Interviewer: Which surface of the target, the small subunit of nitrite reductase, does this binder cover?

Designer: It covers an exposed strand and the nearby loops and helices, where charged side chains lie among methionines and leucines. All structures and effects here come from computation, not from experiment.

Interviewer: The target sequence is: MIANLSTYESVTTEEVKVWFKAGPVHKFPKNGGACIKYKDKQIAVFNFTRQGQWYACQNLCPHKMEMVLSRGMIGEEDRHPKIACPLHKNTFSLKTGENLNGSLDAIATYPVKVEDETVYVGFME

The starting minibinder, 82 residues long, is: MSYDDFLEEIEEFNVGDSTILLARNKLSGRYLFMEYENLEEGYVIMEPYGLFEDLEEAKEIFKKVKTIEDLEKVYEEVKKNW

This is the structural model for those sequences.
């Protein structure tokens, strides 16, 4: 029933084969997120404006299997970026994907870069 | 338009450069509204706006959505119960 969740597998910068052109920086809310579609994947992309950093993860929250992480609240604790799911505040590391406040499955994370005011997300294919 | 394999399309309509979709999430069994906003140069931004347990409730609310502003209002009301 959830065999297709393997579609969301983390990608490291060293593994990137394709830098997908996600959109212009201004379409990604300051200190917030938006969702992009790449093939069959919904990818949440977060603009940590105060830190000058960008992160991306799967949009699927594993608690209730809803595609909502782009609507969550971003934060940082001890220089560790995190995303809190809007449904029940389940919180995940944007660096490792680990659930930080419980025992939920980790989420997939993806590299992000910005060049010429354009956001790119890294994928293996 | 091609949608996520986990979504079953029920209804859709266009407003401006956006497609507004009522769909069922096959993983959760719940219903949602999605906006797919087409941008210049072919970029696509998407966002969920609603989450509903009941299809008939979702349909009744969906009928009232005519503009993006309407969709934002729905989101603000539904978000209170997320």
């Amino acid at each position: 029933m959830i065999a297709n969740l393997s579609t969301y597998e983390s990608v490291t910068t060293e593994e990137v084969k394709v830098w997908f052109k996600a959109g212009p920086v201004h379409k990604f809310p300051k200190n917030g997120g938006a969702c992009i579609k790449y093939k069959d994947k919904q990818i949440a992309v977060f603009n940590f404006t105060r830190q000058g950093q960008w992160y991306a993860c799967q949009n699927l929250c594993p608690h209730k299997m809803e595609m909502v992480l782009s609507r969550g609240m971003i934060g940082e604790e001890d220089r560790h970026p995190k995303i809190a799911c809007p449904l029940h505040k389940n919180t995940f590391s944007l660096k490792t994907g680990e659930n930080l406040n419980g025992s939920l499955d980790a989420i997939a994370t993806y590299p992000v870069k910005v060049e010429d005011e354009t956001v790119y997300v890294g994928f293996m294919e | 338009m091609s949608y996520d394999d986990f979504l079953e399309e029920i209804e859709e309509f266009n407003v401006g450069d956006s497609t507004i979709l009522l769909a069922r999430n096959k993983l959760s069994g719940r219903y949602l509204f999605m906006e797919y906003e087409n941008l210049e140069e072919g970029y696509v931004i998407m966002e969920p706006y609603g989450l509903f347990e009941d299809l008939e409730e979702a349909k009744e609310i969906f009928k009232k959505v005519k503009t993006i502003e309407d969709l934002e209002k729905v989101y603000e009301e539904v978000k209170k119960n997320w």

Each trial edits the template, meaning the best design so far. What happens with Leu7 to Phe, in the binder's first strand?

Designer: It is predicted to be harmful. Leu7 only grazes target Gln42, whereas the phenylalanine rests against both Gln42 and Met67. The added contact doesn't explain the loss, and leucine stays.

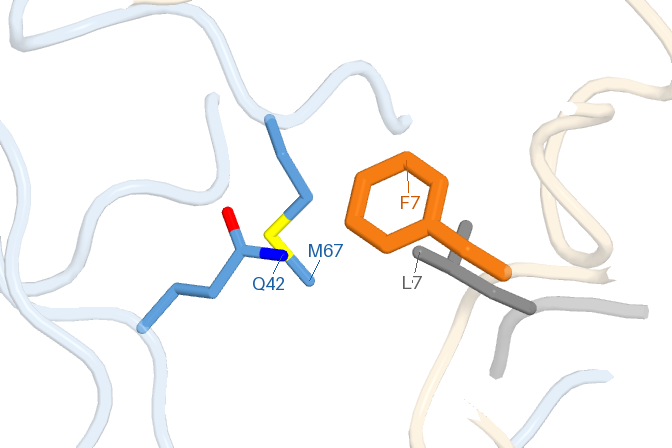
Leu7 to Phe, with the old side chain gray, the new one orange, and target Gln42 and Met67 blue. Only one of the repeated predictions is pictured each time, with dashes for its possible hydrogen bonds; the description keeps to bonds found in a majority of the models.

Interviewer: What about Ser28 to Val in a loop, with Leu51 to Asn in the fourth strand?

Designer: That design is far less likely to bind, by the model. In the template, Ser28 touches target Met65 and hydrogen-bonds to Glu66, while Leu51 lies against target Glu66 and Leu87. The edited binder can't be placed reliably, so I can only infer that losing the hydroxyl, the hydrophobic side chain or both is costly.

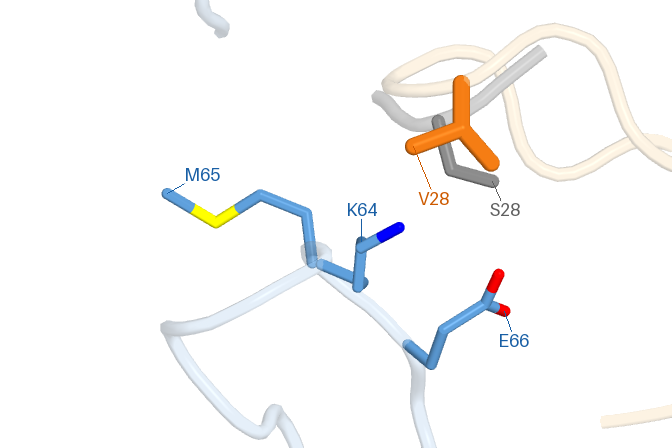
Ser28 to Val, with target Lys64, Met65 and Glu66.

Interviewer: And Tyr43 to Ile, also in the fourth strand?

Designer: The modelled interaction gets stronger, and this becomes the template. Tyrosine spreads across target Lys21 through Pro24. Isoleucine keeps only Lys21, which gains a salt bridge with binder Glu40. Perhaps the smaller hydrophobic side chain supports the lysine while leaving room for that pairing.

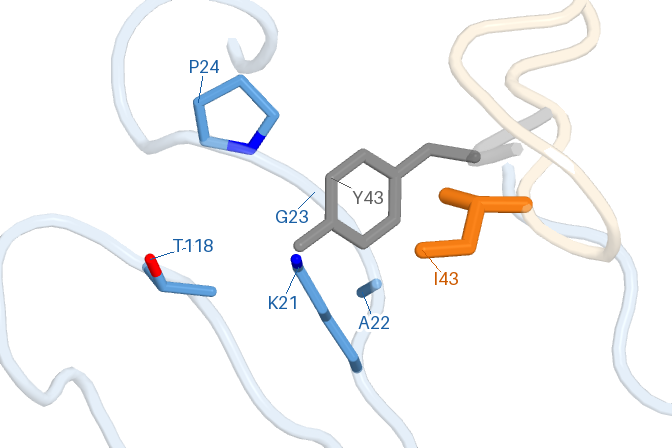
Tyr43 to Ile, with target Lys21, Ala22, Gly23 and Pro24.

Interviewer: How do Leu51 to Ile and Tyr75 to Glu fare together?

Designer: They are predicted to be harmless, but bring no gain and aren't kept. Isoleucine preserves the contacts with target Glu66 and Leu87. In the binder's second helix, position 75 trades packing against target Arg71 for a salt bridge with it, possibly an even exchange.

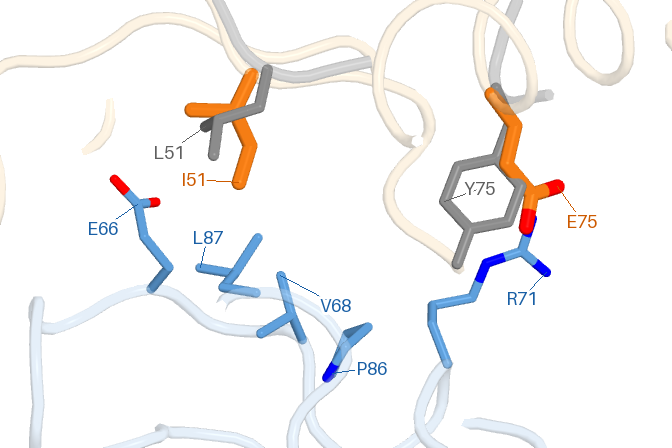
Leu51 to Ile and Tyr75 to Glu, with target Glu66, Arg71 and Leu87.

Interviewer: Take Glu40 to Gln in the third strand, with Met46 to Phe in the fourth.

Designer: The pair is inferior by the score. Neutral glutamine gives up the salt bridge to target Lys21. Phenylalanine keeps the backbone hydrogen bond to target Cys35 but loses contact with Gln42, and binder Arg30 loses its hydrogen bond to the backbone of target Lys64. Either edit could be responsible.

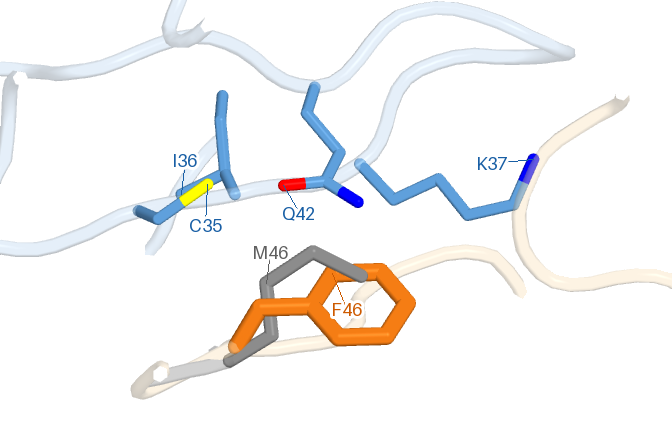
Met46 to Phe, with target Cys35, Ile36, Lys37 and Gln42.

Interviewer: What of Met34 to Leu and Glu37 to Lys, both in the third strand?

Designer: They are predicted to impair binding. Met34 has only a faint contact with target Gln42 to lose, but Glu37 has a salt bridge with target Lys27. Neither replacement makes a lasting contact. The charge reversal is the likelier cause, since two lysines repel.

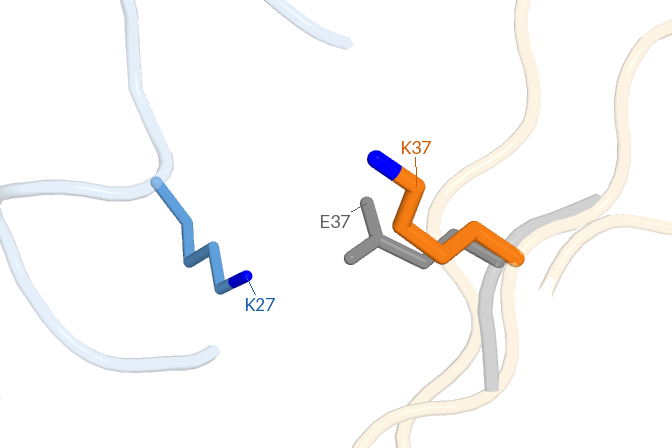
Glu37 to Lys, with target Lys27.

Interviewer: And Leu39 to Gly in the third strand, with Val44 to Met in the fourth?

Designer: The modelled interaction gets weaker. Glycine has no side chain to replace leucine's against target Lys27. Methionine touches target Lys37 but lacks valine's backbone hydrogen bond to it, the kind that pairs strands. Binder Glu40 also loses its salt bridge.

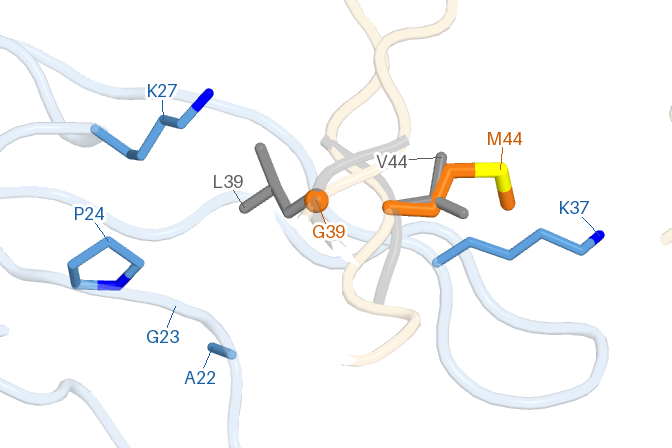
Val44 to Met and Leu39 to Gly, with target Pro24, Lys27 and Lys37.

Interviewer: What comes of Asp4 to Glu in the opening loop, with Asn25 to Ser in the second strand?

Designer: By the model, this design is less likely to bind. Asp4 hydrogen-bonds to target Gln42, and Asn25 to target Glu66 and the backbone of Met65. All of these bonds go, as does the salt bridge between binder Glu47 and target Arg71. Serine may be too short to do the amide's job.

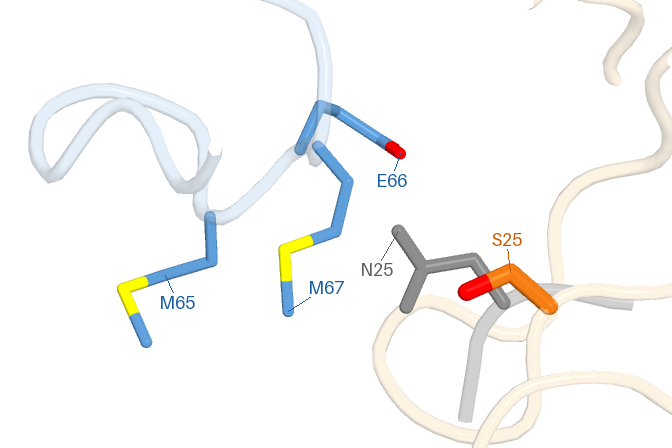
Asn25 to Ser, with target Met65, Glu66 and Met67.

Interviewer: How about Met34 to Ile with Glu47 to Ile?

Designer: The combination is predicted to be harmful. Position 34 again loses little, but isoleucine at 47, in the fourth strand, can't form the salt bridge with target Arg71 and hardly reaches it. A new contact between binder Leu7 and target Met67 apparently doesn't compensate.

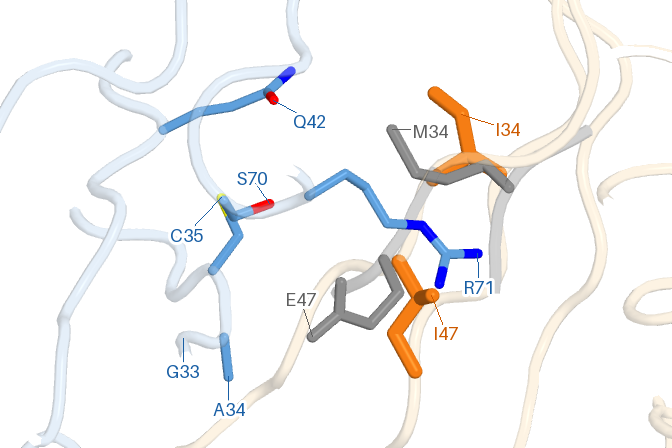
Glu47 to Ile and Met34 to Ile, with target Cys35, Gln42, Ser70 and Arg71.

Interviewer: And Met46 to Val, with Phe62 to Tyr in the first helix?

Designer: This pair is superior by the score, and both edits join the template. Valine keeps the backbone bond to target Cys35 and sits against Cys35 and Lys37, giving up Ile36 and Gln42. Position 62 stays off the interface. Valine's preference for strands may help, though the trial doesn't separate the edits.

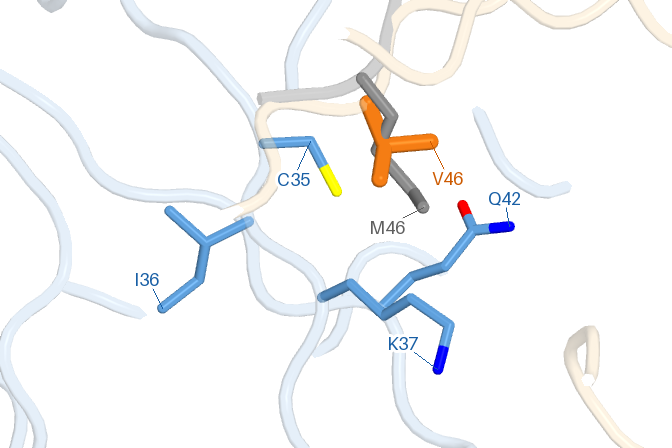
Met46 to Val, with target Cys35, Ile36, Lys37 and Gln42.

Interviewer: What do Ser28 to Thr and Ile43 to Asn do?

Designer: They weaken the modelled interaction. Threonine keeps the hydrogen bond to target Glu66 and touches Met65, so I suspect position 43. Polar asparagine only skims target Phe20 through Gly23, where isoleucine leans on Lys21. That lysine's salt bridge also shifts from binder Glu40 to Glu41.

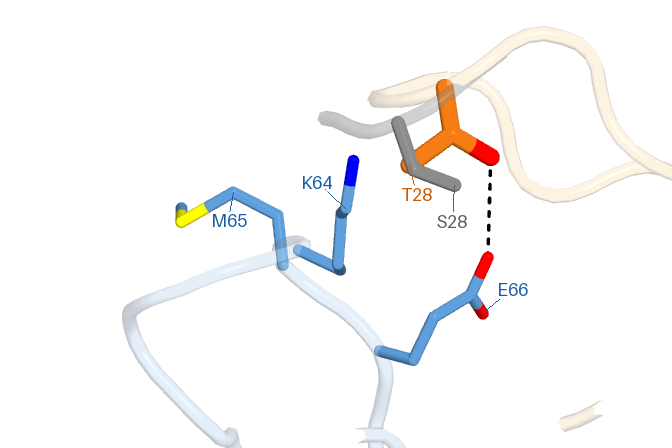
Ser28 to Thr, with target Lys64, Met65 and Glu66.

Interviewer: Consider Ser2 to Asp in the opening loop, with Tyr49 to Gln in the fourth strand.

Designer: The result is far inferior by the score. Position 2 keeps its backbone hydrogen bond to target Lys37, and glutamine hydrogen-bonds to target Arg71, which tyrosine only brushes. These contacts don't account for the drop.

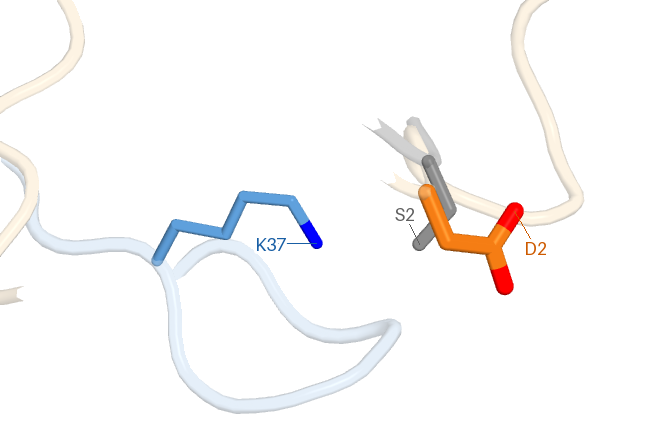
Ser2 to Asp, with target Lys37.

Interviewer: What about Ile43 to Tyr with Val46 to Trp?

Designer: They are predicted to impair binding severely. Tyrosine again covers target Lys21 through Pro24 and hydrogen-bonds to the lysine, whose salt bridge moves from binder Glu40 to Glu41. Tryptophan reaches the same residues as valine, while binder Val44 loses its backbone bond to target Lys37. The added bulk may disturb the strand pairing.

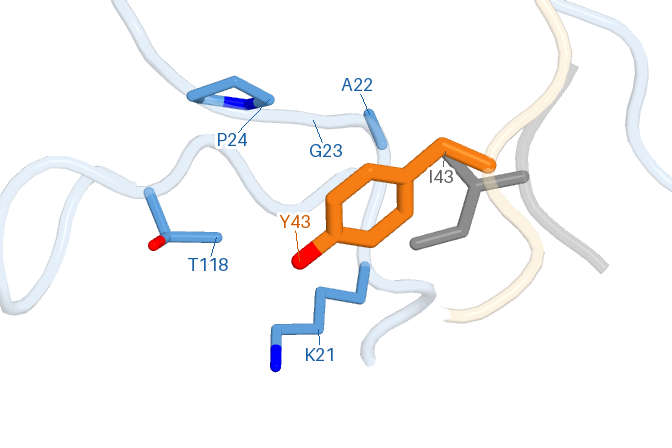
Ile43 to Tyr, with target Lys21, Ala22, Gly23 and Pro24.

Interviewer: And Asn25 to Val, with Pro48 to Phe in the fourth strand?

Designer: The model makes this design less likely to bind. Valine can't supply asparagine's hydrogen bonds to target Met65 and Glu66. Phenylalanine keeps the backbone bond to target Arg71 but loses proline's close fit against it, and binder Leu51 parts from target Leu87.

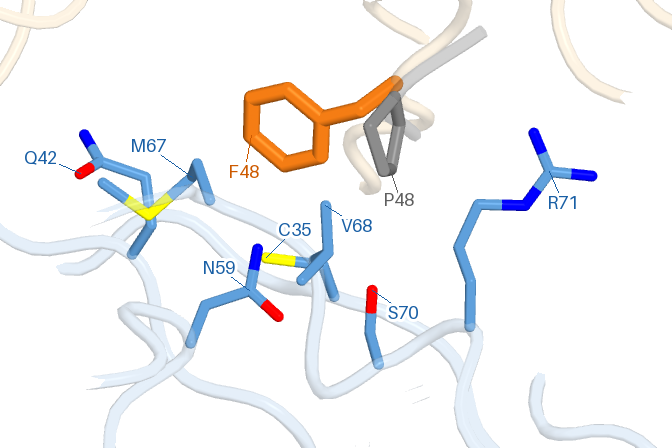
Pro48 to Phe, with target Met67, Val68, Ser70 and Arg71.

Interviewer: How does a trial of Met1 to Phe, Asp5 to Ser and Val44 to Tyr turn out?

Designer: It is predicted to improve binding, and all three edits carry forward. Phe1 settles against target Lys37, where methionine has no stable contact. Tyr44 also lies against that lysine and retains the backbone bond. Ser5 touches target Asp40 without aspartate's like charge. Rings along the lysine's hydrocarbon stem and relief of repulsion are both plausible reasons, but neither is isolated.

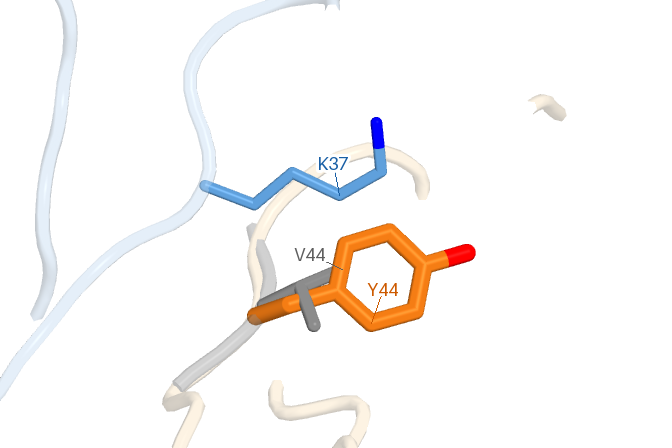
Val44 to Tyr, with target Lys37.

Interviewer: What of Leu32 to Val in the third strand, with Val78 to Thr in the second helix?

Designer: Together they are predicted to be helpful, and both enter the template. Neither position holds a target contact before or after, and binder Leu51 loses touch with target Leu87. The contacts leave this gain unexplained.

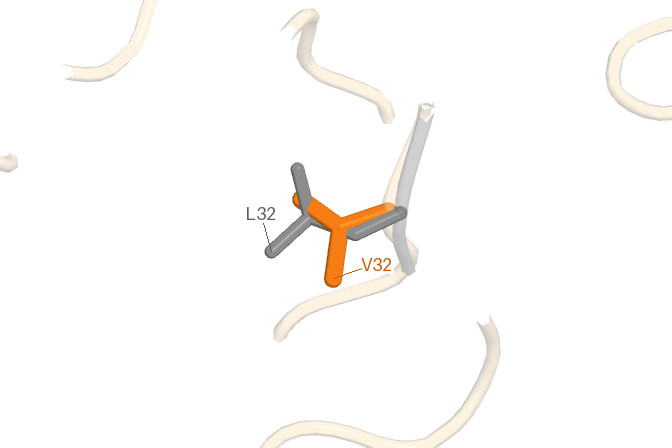
Leu32 to Val, with no target residue near enough to draw.

Interviewer: And Phe1 to Gln with Asn25 to Ile?

Designer: The modelled interaction gets weaker. Glutamine loses the ring's contact with target Lys37, and binder Ser2 loses its backbone bond there too. Isoleucine rests on target Glu66 and Met67, but that packing may be a poor substitute for asparagine's hydrogen bonds.

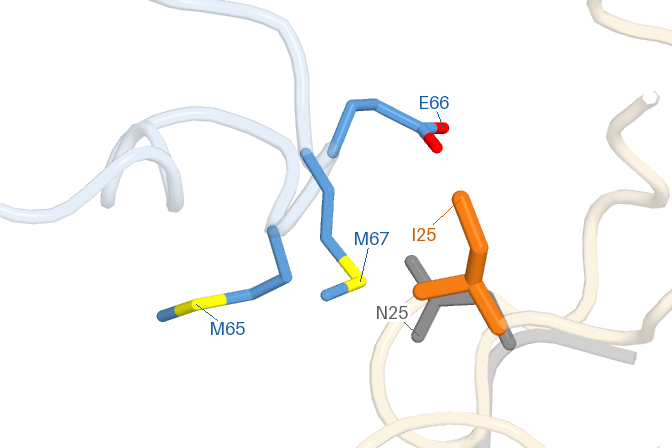
Asn25 to Ile, with target Met65, Glu66 and Met67.

Interviewer: What happens with Ser5 to Asn and Glu11 to Asp?

Designer: They are predicted to be harmless, with no advantage, so the template stands. Like serine, asparagine touches target Asp40 and bonds to it backbone to backbone, which may explain the tolerance. Position 11, in the first strand, has no lasting target contact either way.

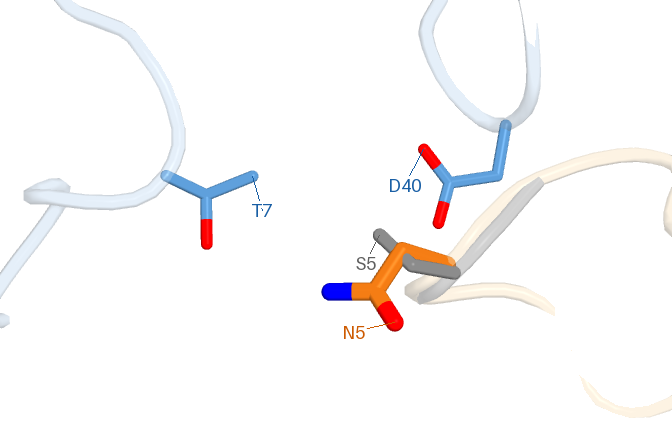
Ser5 to Asn, with target Thr7 and Asp40.

Interviewer: Which design is best overall?

Designer: The one carrying Met1 to Phe, Asp5 to Ser, Leu32 to Val, Tyr43 to Ile, Val44 to Tyr, Met46 to Val, Phe62 to Tyr and Val78 to Thr. It is far superior to the start by the score, and its interface is predicted with confidence.

Its sequence is: FSYDSFLEEIEEFNVGDSTILLARNKLSGRYVFMEYENLEEGIYIVEPYGLFEDLEEAKEIYKKVKTIEDLEKVYEETKKNW

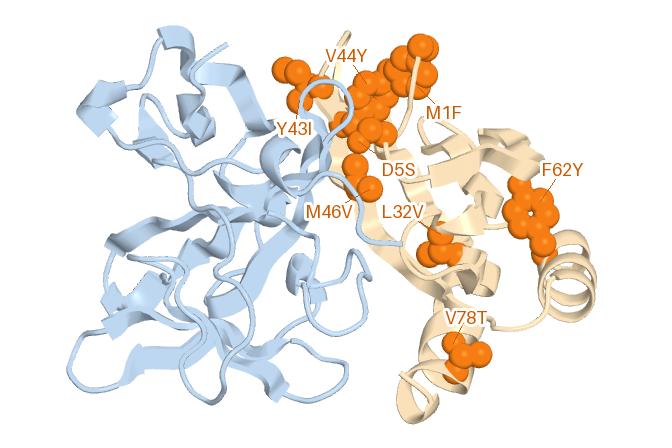
The whole final complex, with the target pale blue, the binder pale orange and side chains that differ from the start as orange spheres.

Interviewer: So what does this target want from a binder?

Designer: The predictions favor a binder strand whose backbone pairs with target Cys35 and Lys37, with compact hydrophobic side chains at binder positions 43 and 46. They also favor aromatic rings at 1 and 44 against target Lys37, and a neutral residue at 5 beside target Asp40.

Around that strand, they favor binder Glu37, Glu40 and Glu47 opposite target Lys27, Lys21 and Arg71, respectively, with binder Leu39 and Pro48 adding packing. At the target's Met65 and Glu66 loop, they favor hydrogen bonds from binder Asn25 and Ser28, and leucine or isoleucine at 51.

Most edits come in groups, so these preferences are largely inferred. On that evidence, avoid large rings at binder position 46, tyrosine or asparagine at 43, replacing Asn25, removing those glutamates, and combining Asp2 with Gln49.